A nanobody against a Variovorax DUF5329 domain-containing protein

The surface this nanobody covers on its target, a DUF5329 domain-containing protein from Variovorax, is a helical face bordered by strands and loops, with aromatic side chains set among charged and polar ones. All structures and binding outcomes here are computer predictions, not measurements.

Target sequence: MASFRFLRAALLTLLLGASAVLAQATPSDAEDKLIDTLIQRVSKMSAMVFLRNGNEYNAADAAKHMQAKYDYFKKELATAEDFIERCASRSEMTGQAYKVKLNNGAVRDANEFLNSELRALRQQGKKSSG

Starting nanobody: QVQLQESGGGLVQAGGSLRLSCAASGNLSLFHVVGWYRQAPGKERELVASIFKDGTTNYADSVKGRFTISRDNAKNTVYLQMNSLKPEDTAVYYCAAELFDFGGRKELGPGDYEYWGQGTQVTVSS

Here is the predicted structure of the unmutated complex.
């Protein structure tokens, strides 16, 4: 007693995922506040040097640059991670990663450094709920 | 995504005129500087003209008096009006833009610009 009915379900599962290529939303108030806090933290890192396209920037100028990019890209960003990736990670011209030089002389990717700072900020928010 | 899109290139007789447009996907008024660069085959990319947020303009000596850069923030577009064209103006013309103010420094090179268009060909025949 084999039924023709078992073939119908397999055909209906072939719905392609919708075009999930959506314009990114403007960040929520909470994410906007995190981005502002991150930029402010950078502005206070007076011992650090930011390296971009062969040029060195003090922390205050780096923060101004981050703010200018945030203002420009804000409608395309949803999260603070999006902000770091789009605005603070790599040269659009060369594809090379932006770098930070710490006060001990160590050089790190700006992306890695800023995500580490962001993770610390997110952890502070979680502890406040206890 | 940031996109700069040039248009208005083409073939023109010497002595003729072209107007290049650079449209941005985002708010162009936030850029500290927008510039036009050009590159002829086998040559390095060179500045043609730039316009700063404060309205200051710079021109290469080879185009002064013939080319005019202007910014229309309402249309989110920068223009390069090219008059009295010469065969030497033949090149791919690129729009470039940068958000950072460089502490007021206006002597900029190509490496100072983060965002670049794909270019538009201008060919001036004799």
């Amino acid at each position: 007693m084999a039924s023709f009915r078992f073939l119908r379900a397999a055909l209906l599962t072939l719905l392609l995922g919708a075009s999930a290529v959506l314009a990114q939303a403007t960040p929520s108030d909470a994410e906007d506040k995190l981005i502002d806090t991150l930029i402010q933290r950078v502005s206070k890192m007076s011992a650090m040097v930011f390296l971009r396209n062969g040029n060195e920037y003090n922390a205050a100028d780096a923060a101004k640059h981050m703010q200018a990019k945030y203002d420009y890209f804000k409608k395309e960003l949803a999260t603070a991670e999006d902000f770091i990736e789009r605005c603070a990670s790599r040269s659009e011209m060369t594809g090379q990663a932006y770098k930070v030089k710490l006060n001990n002389g160590a050089v790190r990717d700006a992306n890695e450094f800023l995500n580490s700072e962001l993770r610390a900020l997110r952890q502070q928010g979680k502890k406040s709920s206890g | 995504q940031v996109q700069l899109q040039e248009s208005g290139g083409g073939l023109v007789q010497a002595g003729g005129s072209l107007r290049l447009s650079c449209a941005a996907s985002g708010n162009l008024s936030l850029f500290h500087v927008v510039g036009w660069y050009r590159q002829a085959p086998g040559k390095e990319r060179e500045l043609v003209a730039s316009i700063f947020k404060d309205g200051t303009t710079n021109y290469a000596d080879s185009v002064k008096g013939r080319f005019t850069i202007s910014r229309d923030n309402a249309k989110n577009t920068v223009y390069l009006q090219m008059n009295s064209l010469k065969p030497e103006d033949t090149a791919v013309y690129y729009c470039a833009a940068e958000l950072f103010d460089f502490g007021g420094r206006k002597e900029l090179g190509p490496g100072d610009y983060e965002y670049w268009g794909q270019g538009t060909q201008v060919t001036v025949s004799s």

Numbering runs sequentially along each chain, without an antibody scheme. At the start, the binder's CDR1 gathers around target Tyr72, while Leu99 and Phe100 of CDR3 lie along the same helical face. Binder Glu98 and Glu114, also in CDR3, form salt bridges with target Arg52, and a few framework residues complete the interface. Each candidate is made from the best design so far and compared with it.

Candidate 1. Where G26M is made in CDR1, the binder's predicted affinity slips. The Gly26 backbone hydrogen-bonds to target Tyr72, and the methionine variant cannot be placed reliably on the target. Glycine may allow a backbone shape that other residues adopt less easily. The starting design stays.

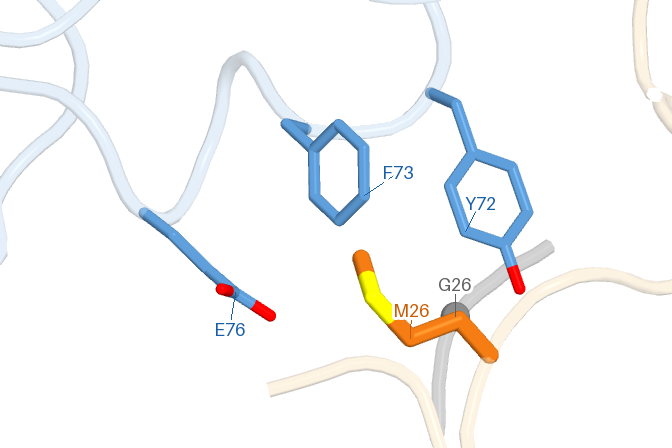
G26M beside target Tyr72, Phe73 and Glu76, with the old residue in gray, the new in orange and the target in blue. Only one of the repeated predictions is pictured each time, with dashes for its possible hydrogen bonds; only those that persist from model to model count as bonds in the text.

Candidate 2. Put simply, E114H in CDR3 is predicted to make the binder stick less tightly. Glu114 pairs with target Arg52, hydrogen-bonds to Asn53, Tyr98 and the Glu92 backbone, and rests against Ser91 and Glu92. The variant's contacts are uncertain, but a mostly neutral histidine is probably a poor partner for arginine. Glutamate stays.

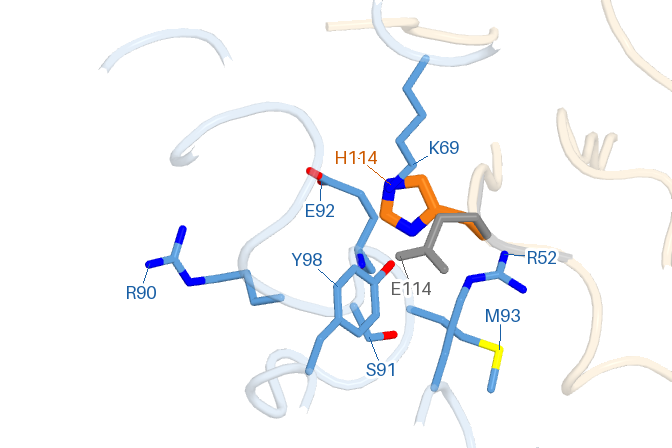
E114H overlaid on the earlier design's pose, near target Arg52, Glu92 and Tyr98.

Candidate 3. Binding-wise, the variant with G111N and E114D in CDR3 is predicted to be improved. Gly111 only grazes target Asn53 and Met93, whereas Asn111 makes backbone-mediated hydrogen bonds with Asn53. Asp114 keeps the links to target Arg52, Asn53 and Tyr98, adding a salt bridge to Lys69 and a backbone-to-backbone hydrogen bond with Met93. The shorter acid may seat the loop better, though neither mutation can be credited alone. Both are carried forward.

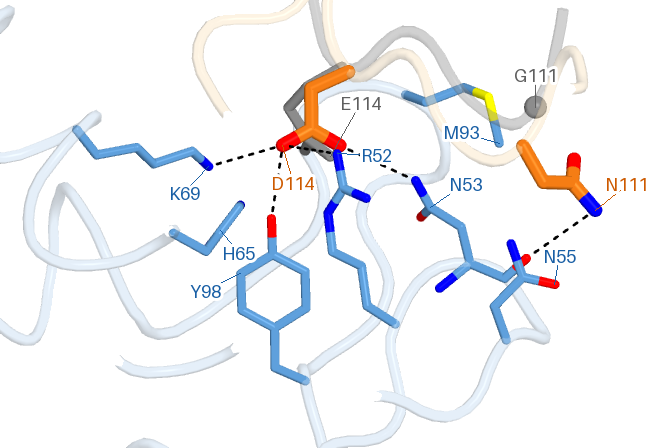
G111N and E114D with target Arg52, Asn53, Lys69, Met93 and Tyr98.

Candidate 4. On this prediction, D114N would make binding weaker. Asparagine has nearly the shape of aspartate but lacks the charge behind the salt bridges to target Arg52 and Lys69. No dependable complex emerges, yet so close a comparison suggests that the charge matters. Asp114 remains.

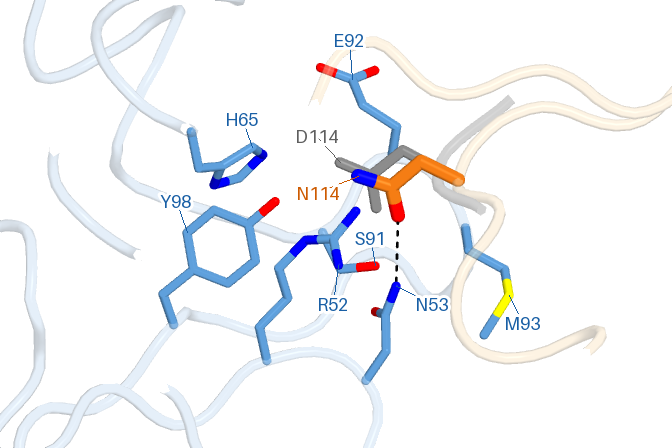
D114N among target Arg52, Asn53, His65 and Tyr98.

Candidate 5. With L99Y in CDR3, the binder is expected to grip the target far worse. Leu99 nestles against target Lys69 and Tyr72 on the helix. Where the tyrosine would sit is unclear, but its rigid ring and polar tip plausibly fit badly in a space that suits leucine. The mutation is dropped.

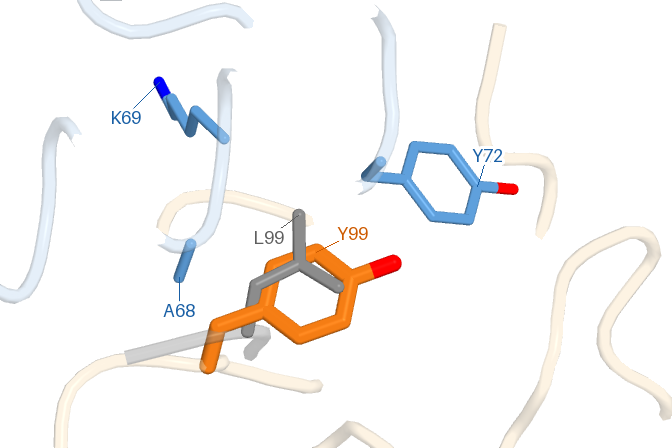
L99Y beside target Ala68, Lys69 and Tyr72.

Candidate 6. Predicted affinity after Y113R in CDR3 is sharply reduced. Tyr113 only brushes target Arg52, Asn53 and Met93, and the variant has no reliable placement, so contacts do not explain the loss. The ring may support the loop itself, or a positive charge may be unwelcome near target Arg52. Tyr113 is retained.

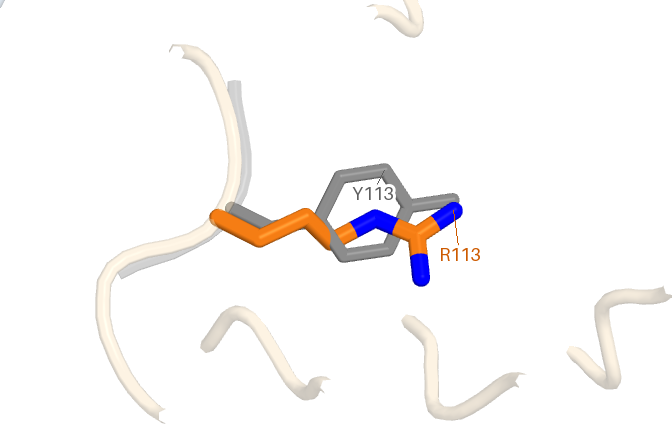
Y113R, with no target residue near enough to be drawn.

Candidate 7. Where E98Y is made in CDR3, computed affinity falls steeply. Glu98 forms a salt bridge with target Arg52, which tyrosine cannot reproduce. The new arrangement is uncertain, and lost charge and added bulk could each contribute. Glu98 stays.

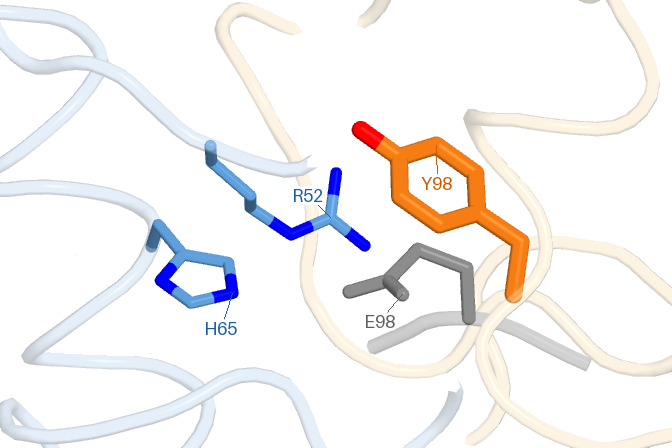
E98Y near target Arg52 and His65.

Candidate 8. Put simply, G26T makes the modelled binder stick less tightly. In the best design so far, Gly26 makes only glancing contact with target Tyr72, and the threonine variant settles into no clear binding position. Since methionine also fares worse, the flexibility or small size of glycine seems more important than any direct bond. Glycine is kept.

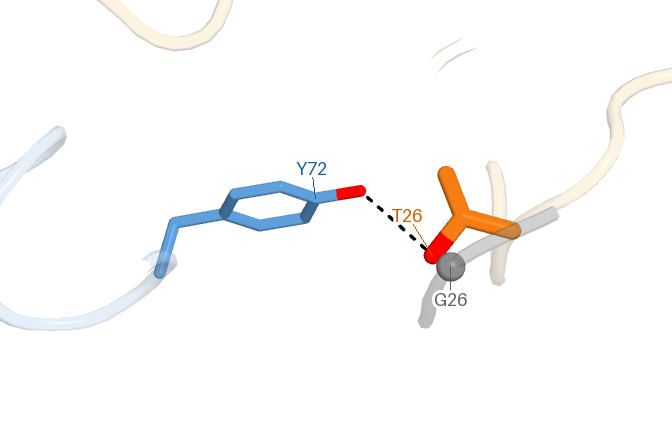
G26T next to target Tyr72.

Candidate 9. In predicted binding, the D114L variant is severely impaired. A leucine side chain can supply neither the salt bridges to target Arg52 and Lys69 nor the hydrogen bonds to Asn53 and Tyr98. The complex is poorly defined, but a loss larger than with asparagine fits a site that needs polarity as well as charge. Aspartate stays.

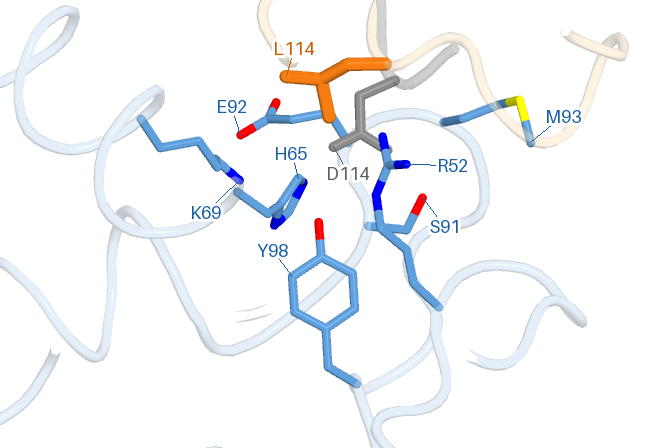
D114L among target Arg52, His65, Lys69 and Tyr98.

Candidate 10. On this prediction, N111H would weaken binding. Asn111 hydrogen-bonds with target Asn53, and the bulkier histidine ring may disturb that close approach, although the variant's geometry is too uncertain to tell. Asn111 is retained.

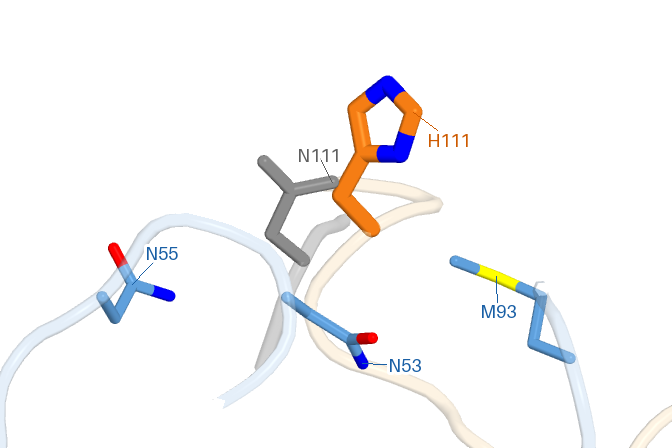
N111H near target Asn53, Asn55 and Met93.

Candidate 11. With D112Y in CDR3, the binder is predicted to grip the target worse. Asp112 hydrogen-bonds to target Asn55 and Tyr57 on the strands, while its backbone bonds to Arg52. There is no trustworthy picture of the variant, but a large aromatic side chain probably cannot reproduce this compact polar arrangement. Asp112 remains.

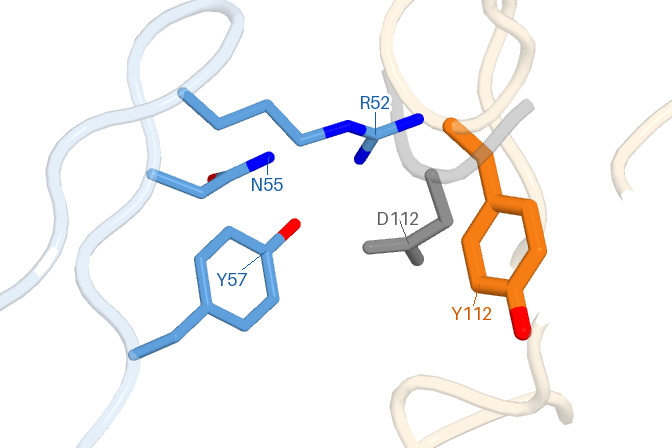
D112Y beside target Arg52, Asn55 and Tyr57.

Candidate 12. Computed affinity after L30Y in CDR1 is improved. Leu30 leans on target Tyr72; Tyr30 keeps that contact and extends to Asp71. Elsewhere, binder Asp114 comes to rest against target Glu92. The broad ring likely covers more of the helix, and its hydroxyl suits partly polar surroundings. This becomes the best design so far.

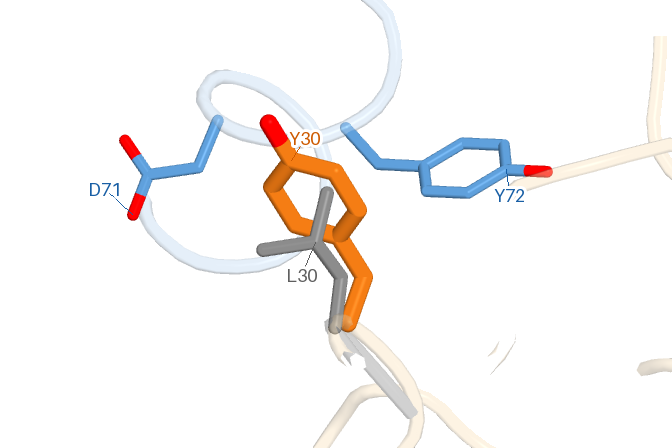
L30Y with target Asp71 and Tyr72.

Candidate 13. Where D112E is made, predicted affinity drops sharply. The charge is unchanged, yet Glu112 merely skims target Arg52, Asn55 and Tyr57, to which aspartate hydrogen-bonds. Binder Leu99 also loses contact with target Ala68, binder Phe100 with target Tyr57, and binder Asp114 loses its hydrogen bond to target Asn53. The extra methylene appears to push CDR3 out of register, and the mutation is dropped.

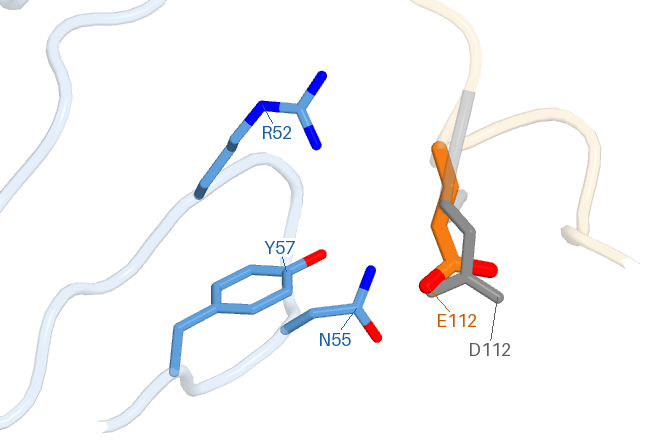
D112E beside target Arg52, Asn55 and Tyr57.

Candidate 14. Put simply, D114K with Y115F in CDR3 is expected to make the binder stick far less tightly. Lysine reverses the charge facing target Arg52 and Lys69, while phenylalanine removes the hydroxyl from a ring that lies against target Glu92. Repulsion would agree with the other results at position 114, but the variant's placement is unresolved and the mutations are not tested separately. Neither is kept.

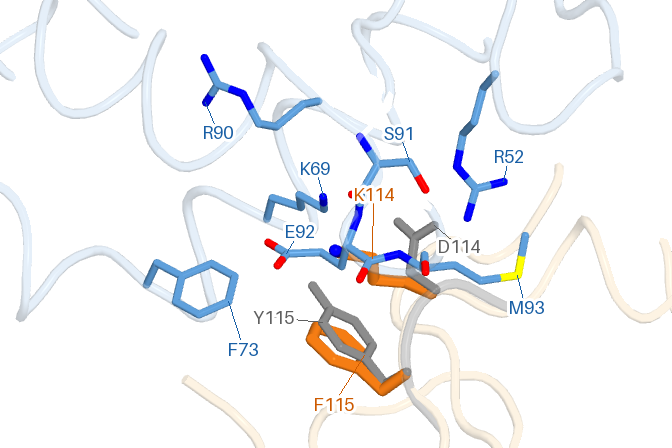
D114K and Y115F overlaid on the earlier design's pose, near target Arg52, Lys69, Phe73 and Glu92.

Candidate 15. Binding-wise, the L99F variant is predicted to be greatly impaired. Phe99 keeps leucine's contacts with target Ala68, Lys69 and Tyr72 and also reaches Phe73. Binder Glu98 gains a hydrogen bond to target His65, while binder Asp114 loses its packing against target Glu92. These contacts do not account for so large a loss, but together with L99Y the result suggests that an aromatic ring fits poorly here. Leucine stays.

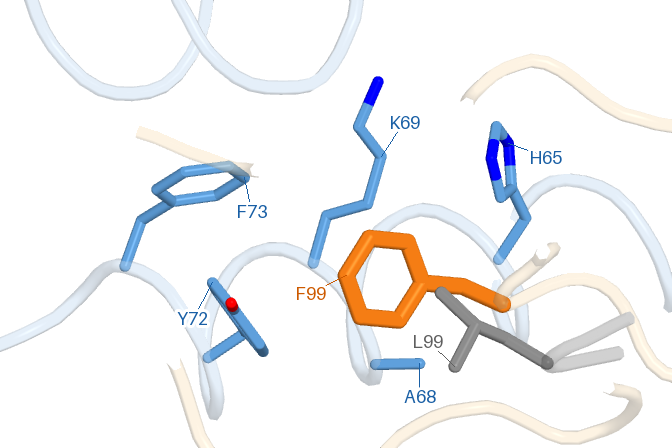
L99F among target Ala68, Lys69, Tyr72 and Phe73.

Candidate 16. On this prediction, F100V in CDR3 would make binding stronger. Phe100 spans target Tyr57, Asp61, Lys64 and His65, whereas Val100 touches only Lys64 and His65. However, binder Phe102 now settles against target Arg52 and Asp61, and the backbone of binder Asn27 hydrogen-bonds to target Tyr72. Binder Val2 and Leu99 lose contact with target Phe73 and Ala68, respectively. The smaller side chain may make room for Phe102, and it is carried forward.

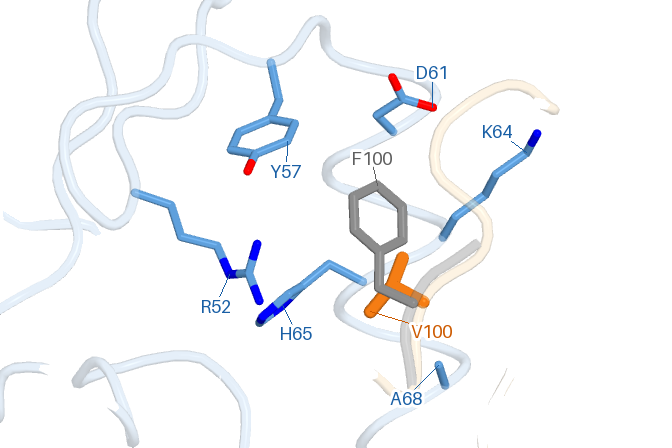
F100V with target Arg52, Tyr57, Asp61, Lys64 and His65.

Candidate 17. With E98D and L99R, the modelled binder grips the target far worse. The acid that pairs with target Arg52 is shortened, and the leucine against target Lys69 and Tyr72 gives way to a long, positive side chain. Either could be responsible, and no convincing complex emerges to distinguish them. Both are discarded.

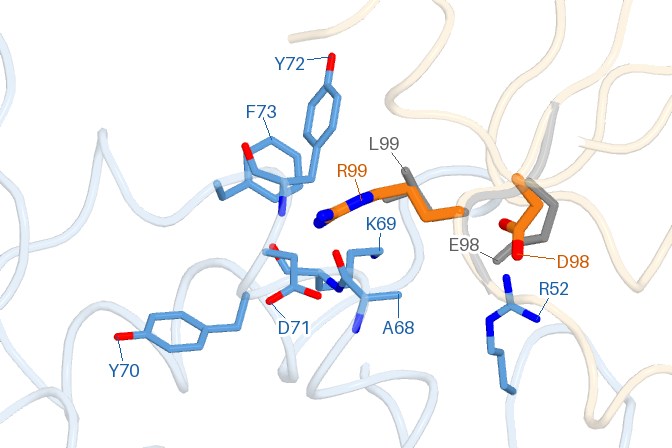
E98D and L99R overlaid on the earlier design's pose, near target Arg52, Ala68, Lys69 and Tyr72.

Candidate 18. Predicted affinity after H32E in CDR1 is improved. Neither histidine nor glutamate makes lasting contact with the target. Binder Leu99 regains target Ala68, while binder Asp114 loses its hydrogen bond to target Tyr98. The contacts offer no clear explanation; an effect on loop shape or a longer-range attraction to the target's basic residues is possible. The mutation is kept.

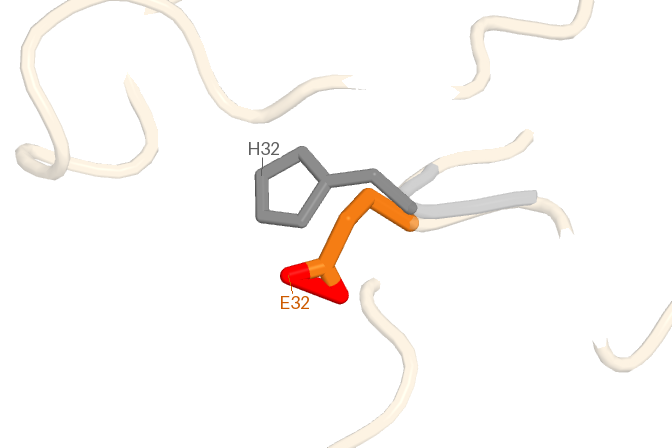
H32E, with no target residue near enough to be drawn.

Candidate 18 is the best design overall. It carries L30Y, H32E, F100V, G111N and E114D, and is predicted to bind far better than the starting nanobody, with a confidently modelled interface.

Final nanobody: QVQLQESGGGLVQAGGSLRLSCAASGNLSYFEVVGWYRQAPGKERELVASIFKDGTTNYADSVKGRFTISRDNAKNTVYLQMNSLKPEDTAVYYCAAELVDFGGRKELGPNDYDYWGQGTQVTVSS

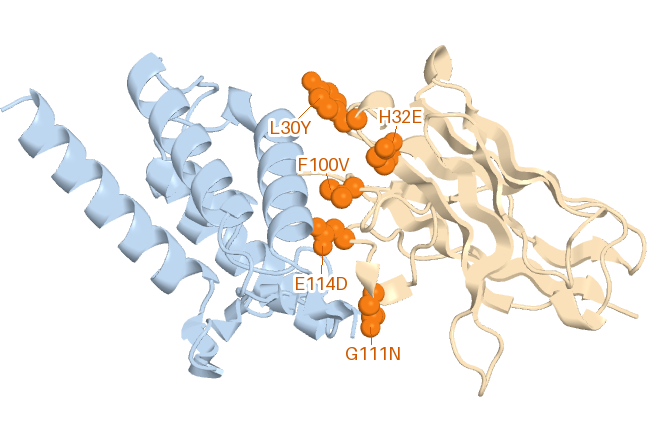
The whole final complex, with the target in pale blue, the binder in pale orange and the side chains that differ from the start as orange spheres.

What the predictions favor on the polar side of this site is an acidic CDR3 fitted closely around target Arg52. In the final complex, binder Glu98 and Asp114 both form salt bridges with that arginine, and Asp114 also hydrogen-bonds to target Asn53, His65 and the Met93 backbone. Binder Asn111 engages target Asn53, and binder Asp112 bonds to target Asn55 and Tyr57. Length matters at position 112, where even glutamate is a poor substitute.

Along the helix, the predictions favor side chains sized to their places. Binder Tyr30 and Phe31 supply aromatic packing around target Tyr72, binder Leu99 fits against target Ala68, Lys69 and Tyr72, and a small valine at binder position 100 goes with closer engagement of the nearby Phe102. Binder Gly26, Glu32 and Tyr113 are preferred despite little direct contact. The changes to avoid, on these predictions, are removing or reversing the CDR3 negative charges, lengthening Asp112, putting an aromatic ring at position 99, enlarging Gly26, and bringing positive side chains toward target Arg52 and Lys69.